An acidic surface wrapped around a greasy patch poses a double problem: a binder has to cover methionines and phenylalanines without stranding the carboxylates beside them. This site on pheromone-binding protein 1, from Ichneumonoidea, was such a surface. All structures and outcomes here are a structural model's predictions, plausible but never measured.

The target: MVRVILNYIFLGPLLQTFIVSAKLPDWVPAEIIDMAQGEKGRCMSEHGTTEDMINMVNEGNIPNDPKLTCYMFCLFESFSIIDEDGVLEYGMLTEMFPDDIKAKAESVLSGCAEQPGADNCEKVYKIATCVQSKSPDMWFMI

The starting design, an 83-residue minibinder: GPRELFREFLRKMARYKAAYILFLRSFLKRLRESGGKMTEEELEEERDLVRRFSRVMPRMMRRALRKFLRRLRRERRRRRRRR

The predicted pose of the binder on its target:
Amino acid sequence: MVRVILNYIFLGPLLQTFIVSAKLPDWVPAEIIDMAQGEKGRCMSEHGTTEDMINMVNEGNIPNDPKLTCYMFCLFESFSIIDEDGVLEYGMLTEMFPDDIKAKAESVLSGCAEQPGADNCEKVYKIATCVQSKSPDMWFMI
Amino acid sequence: GPRELFREFLRKMARYKAAYILFLRSFLKRLRESGGKMTEEELEEERDLVRRFSRVMPRMMRRALRKFLRRLRRERRRRRRRR
């Protein structure tokens, strides 16, 4: 239960829920899942991302490879949860979560939402590794 | 160009609107299919879900609009500099 809750926190609100879809919480609407699958396909095509790279993230190994890091930025941008400066809007992310996990999510994300980097792909990579360092199984990607 | 920027923005807004409308239809369908057998706790969970997504969707739309307007202003500045 804790691992499932923590995994919800760190992949972006809609995308996090889709990665947990074999054990989807019943609060995630199928219509949101469908939208995220379309955006996943687009972002993978734009950045040359493979399912193996995404699986690596979900196994706790976040590759520092633009094919993956730019994919992660592309997904967050497609849902308007990250700005042009690579800063994660974590308040909007956590607003989607049930109240019982919201405070934990805000605690971890508030410390990681803004990271240095030469571009937004690198910034998202550092956001992901920052979150992973605070809660090792928390960053999850579809 | 400005036309392409606007088209991208409209596609994003259409995606958000479609997802939200279908979400509300699905919620209403679940209420009808329950036949009134939901417990008060189950009903409150459904209401809370609707409240959360109803609060977030306008924020997503406003952020998309702000991004579009910033991109449009940058494009206008580039065109002025080309003369």

The binder laid two helices across the site, with its K12, R15, R59 and R63 among the residues paired with target glutamates. Each trial made several swaps in the best binder so far, the template.

The first trial, R15N with F23W and R59I, was worth a look because it sharply impaired predicted binding. Binder R15 had formed a salt bridge with target E39, and R59 with target E89, while F23 lay against target P29. The variant could not be placed reliably, so lost charge pairing and tryptophan's bulk were only suspects.

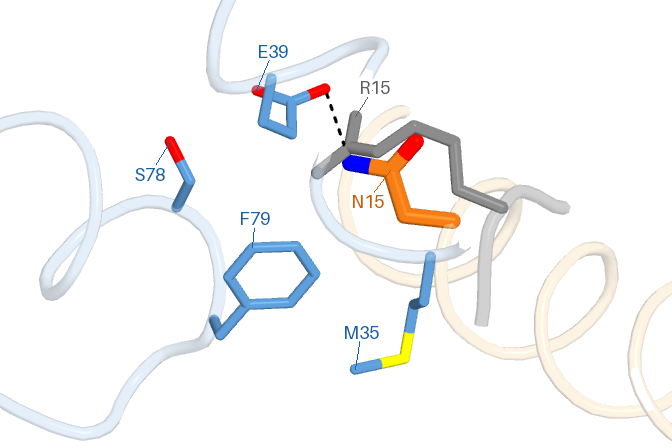
R15N beside target M35, E39, S78 and F79, with the old side chain gray, the new one orange and the target's residues blue. Here and below, any dashes link polar atoms that lie close in one sampled model; a bond that most other predictions lack is treated as absent in the text.

The R52K, F53V, V56F variant was a keeper, predicted to bind far better. Binder V56 had touched target E95 and M96, whereas F56 reached across target F79, I81, M92 and M96. Binder position 53 traded target P29 and I32 for M35 and M96. K52 kept a hydrogen bond to the backbone of target F97 and paired with target D99, although binder R55 lost its bridge to target E95. The new ring plausibly filled the hydrophobic patch better, but no swap was tested alone. This became the template.

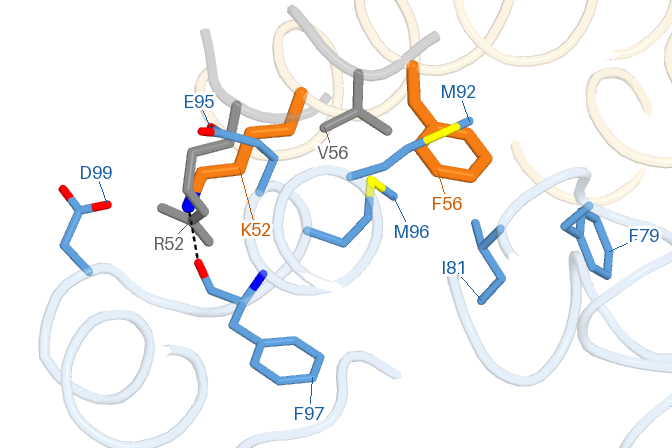
R52K and V56F with target F79, I81, M92, M96, F97 and D99.

Introducing R15A, F23M and R59Y lowered predicted binding steeply and left no dependable pose. The arginines that reached target E39 and E89 were gone again, along with the ring that now rested on target E31 and M35.

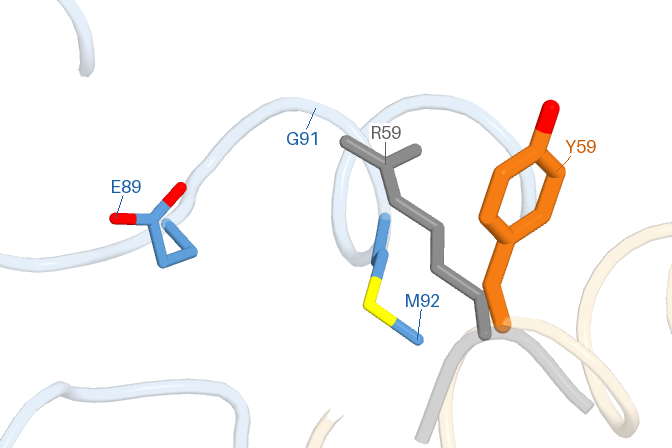
R59Y near target E89, G91 and M92.

F23H, F56M and R59Y merited a look because they badly impaired modelled binding. Methionine is greasy but flexible, and may have replaced the ring against target F79 and M96 poorly. With the placement uncertain and two other contact residues changed, that remained a guess.

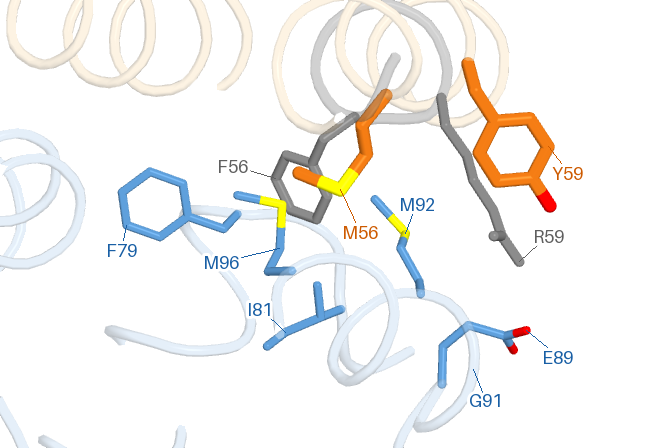
F56M and R59Y laid onto the template's pose, with target F79, I81, E89, M92 and M96.

The L22Y, L49M, M60Y, R63Y variant was one to drop, computed to bind far worse. Binder L22 had been peripheral, but L49 had sat against target P29, E31 and I32, M60 against target F79, and R63 had bridged to target E89. No convincing complex emerged, perhaps because the tyrosines crowded the interface or because the charge pair was missed.

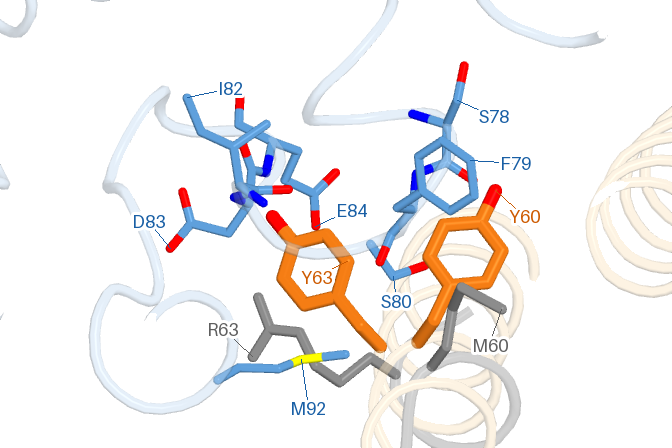
R63Y and M60Y overlaid on the template's pose, near target F79, S80, I82 and M92.

Introducing R15K, E46I, K52A and R70L greatly lowered expected binding, and the pose became uncertain. Removing binder E46 should have eased repulsion from target E31. Any benefit was apparently outweighed, as the salt bridges from binder K52 and R70 to target D99 and E84 went too.

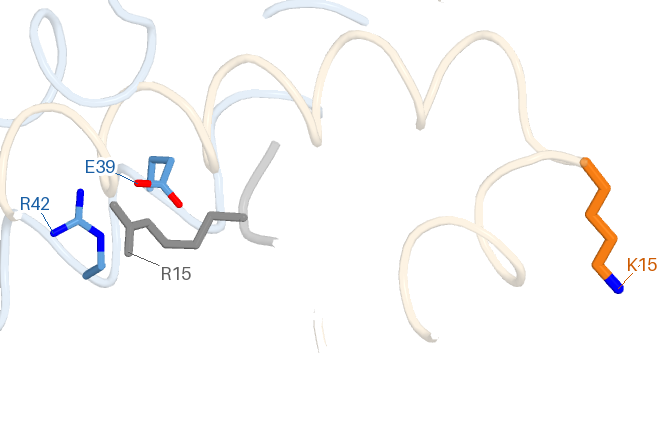
R15K overlaid on the template's pose, beside target E39 and R42.

F27H, K52V and R63Y deserved a look, as they severely impaired predicted binding. Binder F27 had only grazed target E31, so the likelier loss was the long, basic K52 and R63, which had hydrogen-bonded to the target backbone at F97 and S80. The new contacts could not be determined.

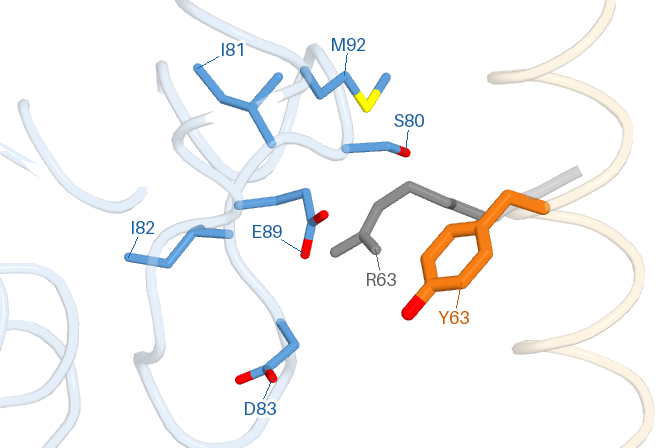
R63Y in the template's pose, with target S80, E89 and M92.

The S26I, F56L, R63P variant was a discard, modelled as binding far worse and with no settled position. Isoleucine could not reproduce the hydrogen bond from binder S26 to target D34, leucine offered the patch less surface, and proline probably disturbed the second helix.

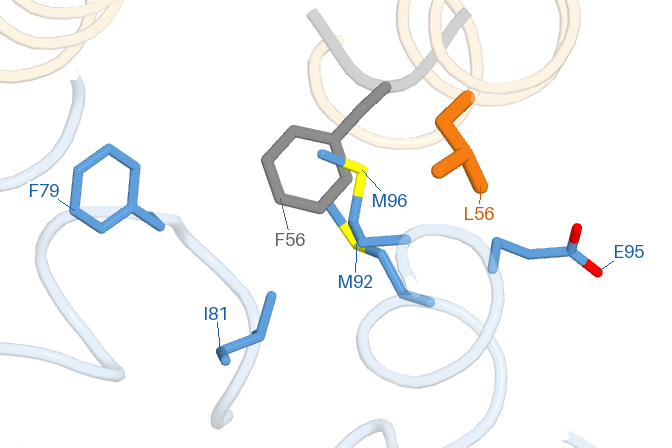
F56L in the template's pose, among target F79, I81, M92 and M96.

Introducing R15N, A19F and R30G cut predicted binding heavily. Binder A19 had nestled against target M35, while R30 had scarcely met the target. A rigid ring may not have fitted at 19, and asparagine could not form the salt bridge to target E39, but there was no trustworthy pose to check.

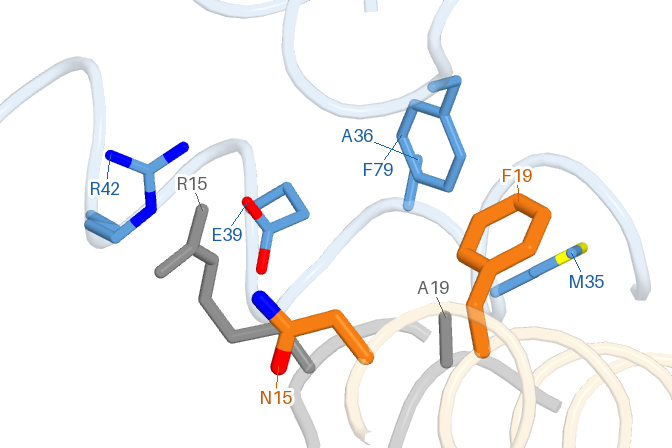
R15N and A19F laid onto the template's pose, with target M35, E39, R42 and F79.

F23L, S26H and R30K were worth examining because they strongly impaired computed binding. All three positions faced the target helix bearing E31, D34 and M35. The variant found no firm placement, and possibly that helix was better matched by a ring at binder 23 and a small hydroxyl at 26.

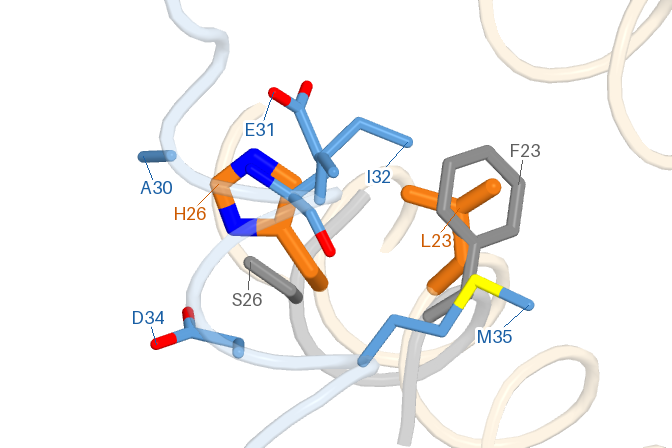
S26H and F23L overlaid on the template's pose, against target E31, I32, D34 and M35.

The K52Y, M60L, K67F variant was dropped, predicted to bind far worse. The binder's two lysines had paired with target D99 and E77, and its M60 had covered target F79. Aromatic rings presumably suited those acidic edges poorly, though the complex was too uncertain to show it.

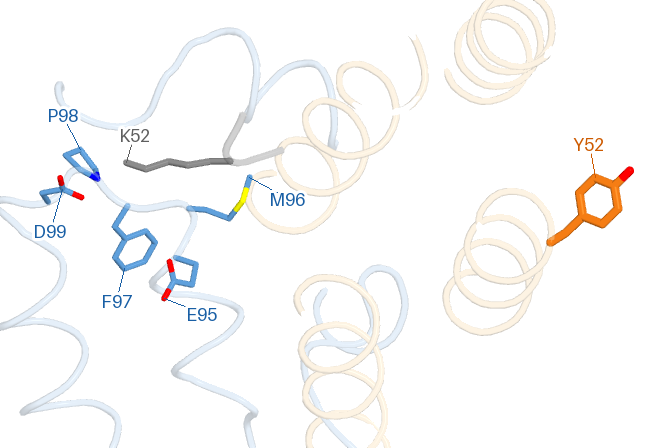
K52Y in the template's pose, beside target M96, F97 and D99.

Introducing K12Y, R30V and K52F lowered modelled binding drastically, with no credible pose. Binder K12 had given target E77 both a countercharge and a hydrogen bond to its backbone, and K52 had done similar work at target D99 and F97. Neither ring could supply the charge.

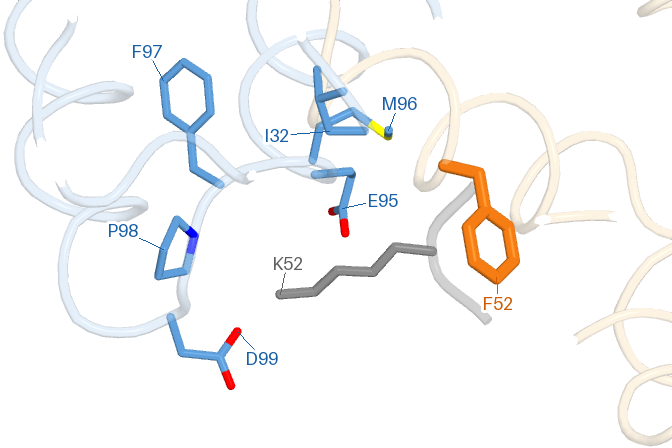
K52F laid onto the template's pose, near target I32, M96, F97 and D99.

Y16A, F27M, L49D and R63M drew attention by greatly impairing predicted binding. Binder Y16 and R63 had both hydrogen-bonded to target S80. L49D also put a carboxylate where leucine had met target P29, E31 and I32, a likely mismatch, although the variant's contacts were unresolved.

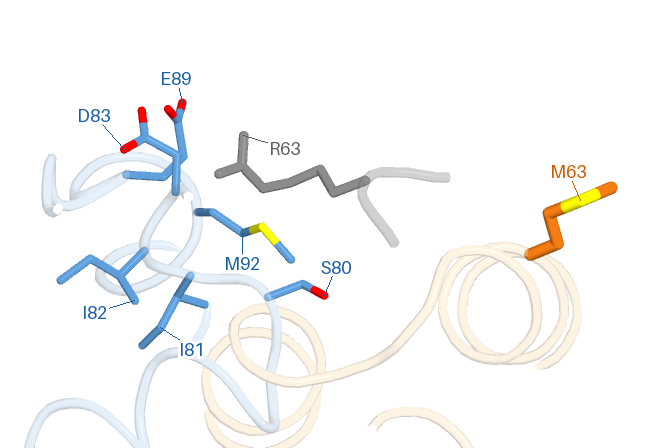
R63M overlaid on the template's pose, with target S80, E89 and M92.

The R15H, F23Q, E46M variant was set aside, expected to bind far worse, and it docked unconvincingly. Histidine, shorter than arginine and mostly neutral, was probably a poor partner for target E39, and glutamine offered target M35 less hydrophobic cover.

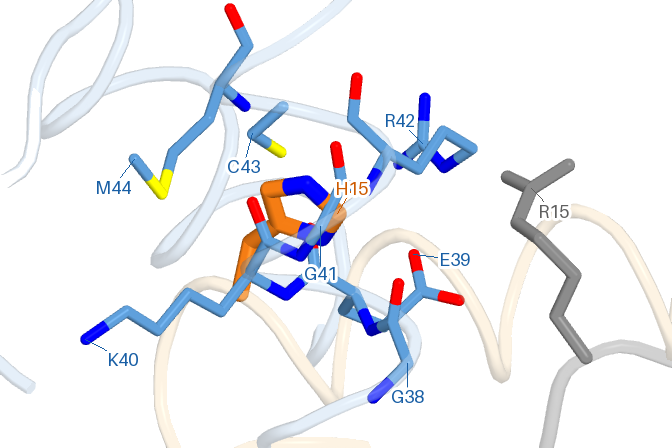
R15H in the template's pose, near target G38, E39 and R42.

Introducing Y16F, L22Q, K52F and R70I lowered predicted binding by a wide margin. The swaps removed the hydroxyl that bonded to the target around S80 and the charges facing target D99 and E84. Without a reliable structure, the contacts could not say which mattered.

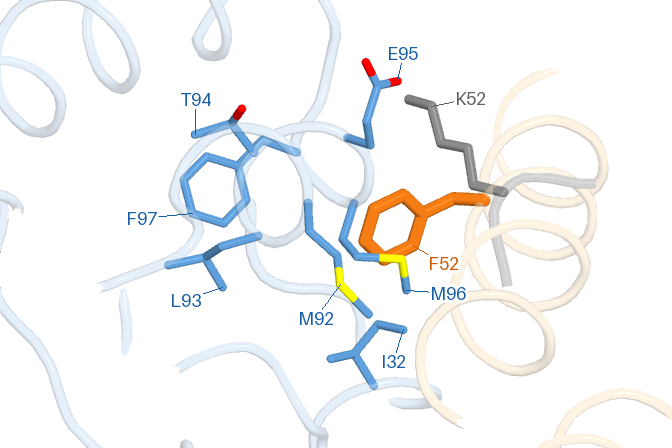
K52F overlaid on the template's pose, with target I32, E95, M96 and F97.

K12R, Y16I, A19Q and L65K were worth a look because they improved predicted binding. Binder Y16 had hydrogen-bonded to target S80 and the backbone of S78, and I16 made no lasting contact. However, R12 now made those bonds, keeping the backbone bond to target E77 while giving up the salt bridge. Where A19 had touched only target M35, Q19 also reached target E39, F79 and the S78 backbone. Binder position 65 had no stable contact before or after. Elsewhere, binder M57 gained contact with target M35, while binder K52 and R59 lost their bridges to target D99 and E89. The new arginine and glutamine seemed to have taken over the tyrosine's job, though the gain belonged to the four swaps together, and all were kept.

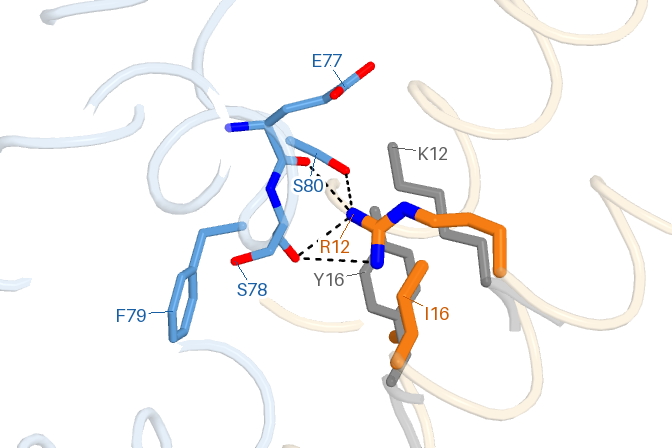
K12R and Y16I beside target E77, S78, F79 and S80.

The best design therefore carried K12R, Y16I, A19Q, R52K, F53V, V56F and L65K. Its interface was confidently modelled, and it was predicted to bind far better than the start.

Its sequence: GPRELFREFLRRMARIKAQYILFLRSFLKRLRESGGKMTEEELEEERDLVRKVSRFMPRMMRRAKRKFLRRLRRERRRRRRRR

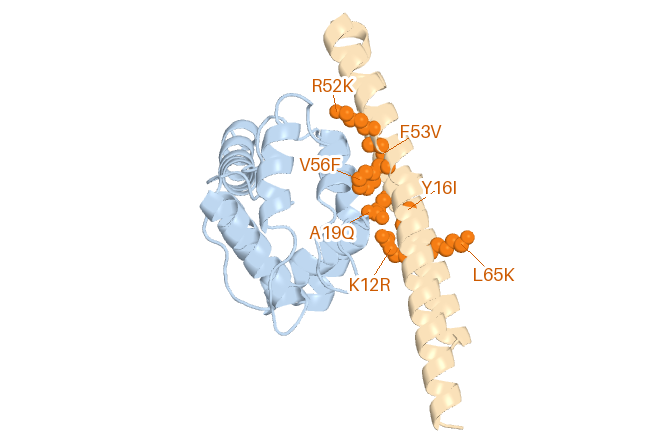
The whole final complex, with the target pale blue, the binder pale orange and the side chains that differ from the start as orange spheres.

The predictions favored a hydrophobic centre: phenylalanine at binder 56 over target F79, I81, M92 and M96, flanked by binder V53, M57 and M60, with binder F23 and L49 covering the target from P29 to M35. Around it they favored hydrogen-bond donors, namely binder R12, Q19 and R63 for the target's E77 to S80 stretch, K52 for the backbone of target F97, and S26 for target D34. Basic side chains suited the rim, where binder R15, R59, R63, K67, R70 and R74 met target glutamates.

Binder Y16 and some salt bridges proved dispensable when other contacts formed. The combinations to avoid, by these predictions, replaced binder R15 or F23, took the ring from 56, or put uncharged residues at 52, 59 or 63. Since every swap came with others, each of those single-position lessons remained an inference.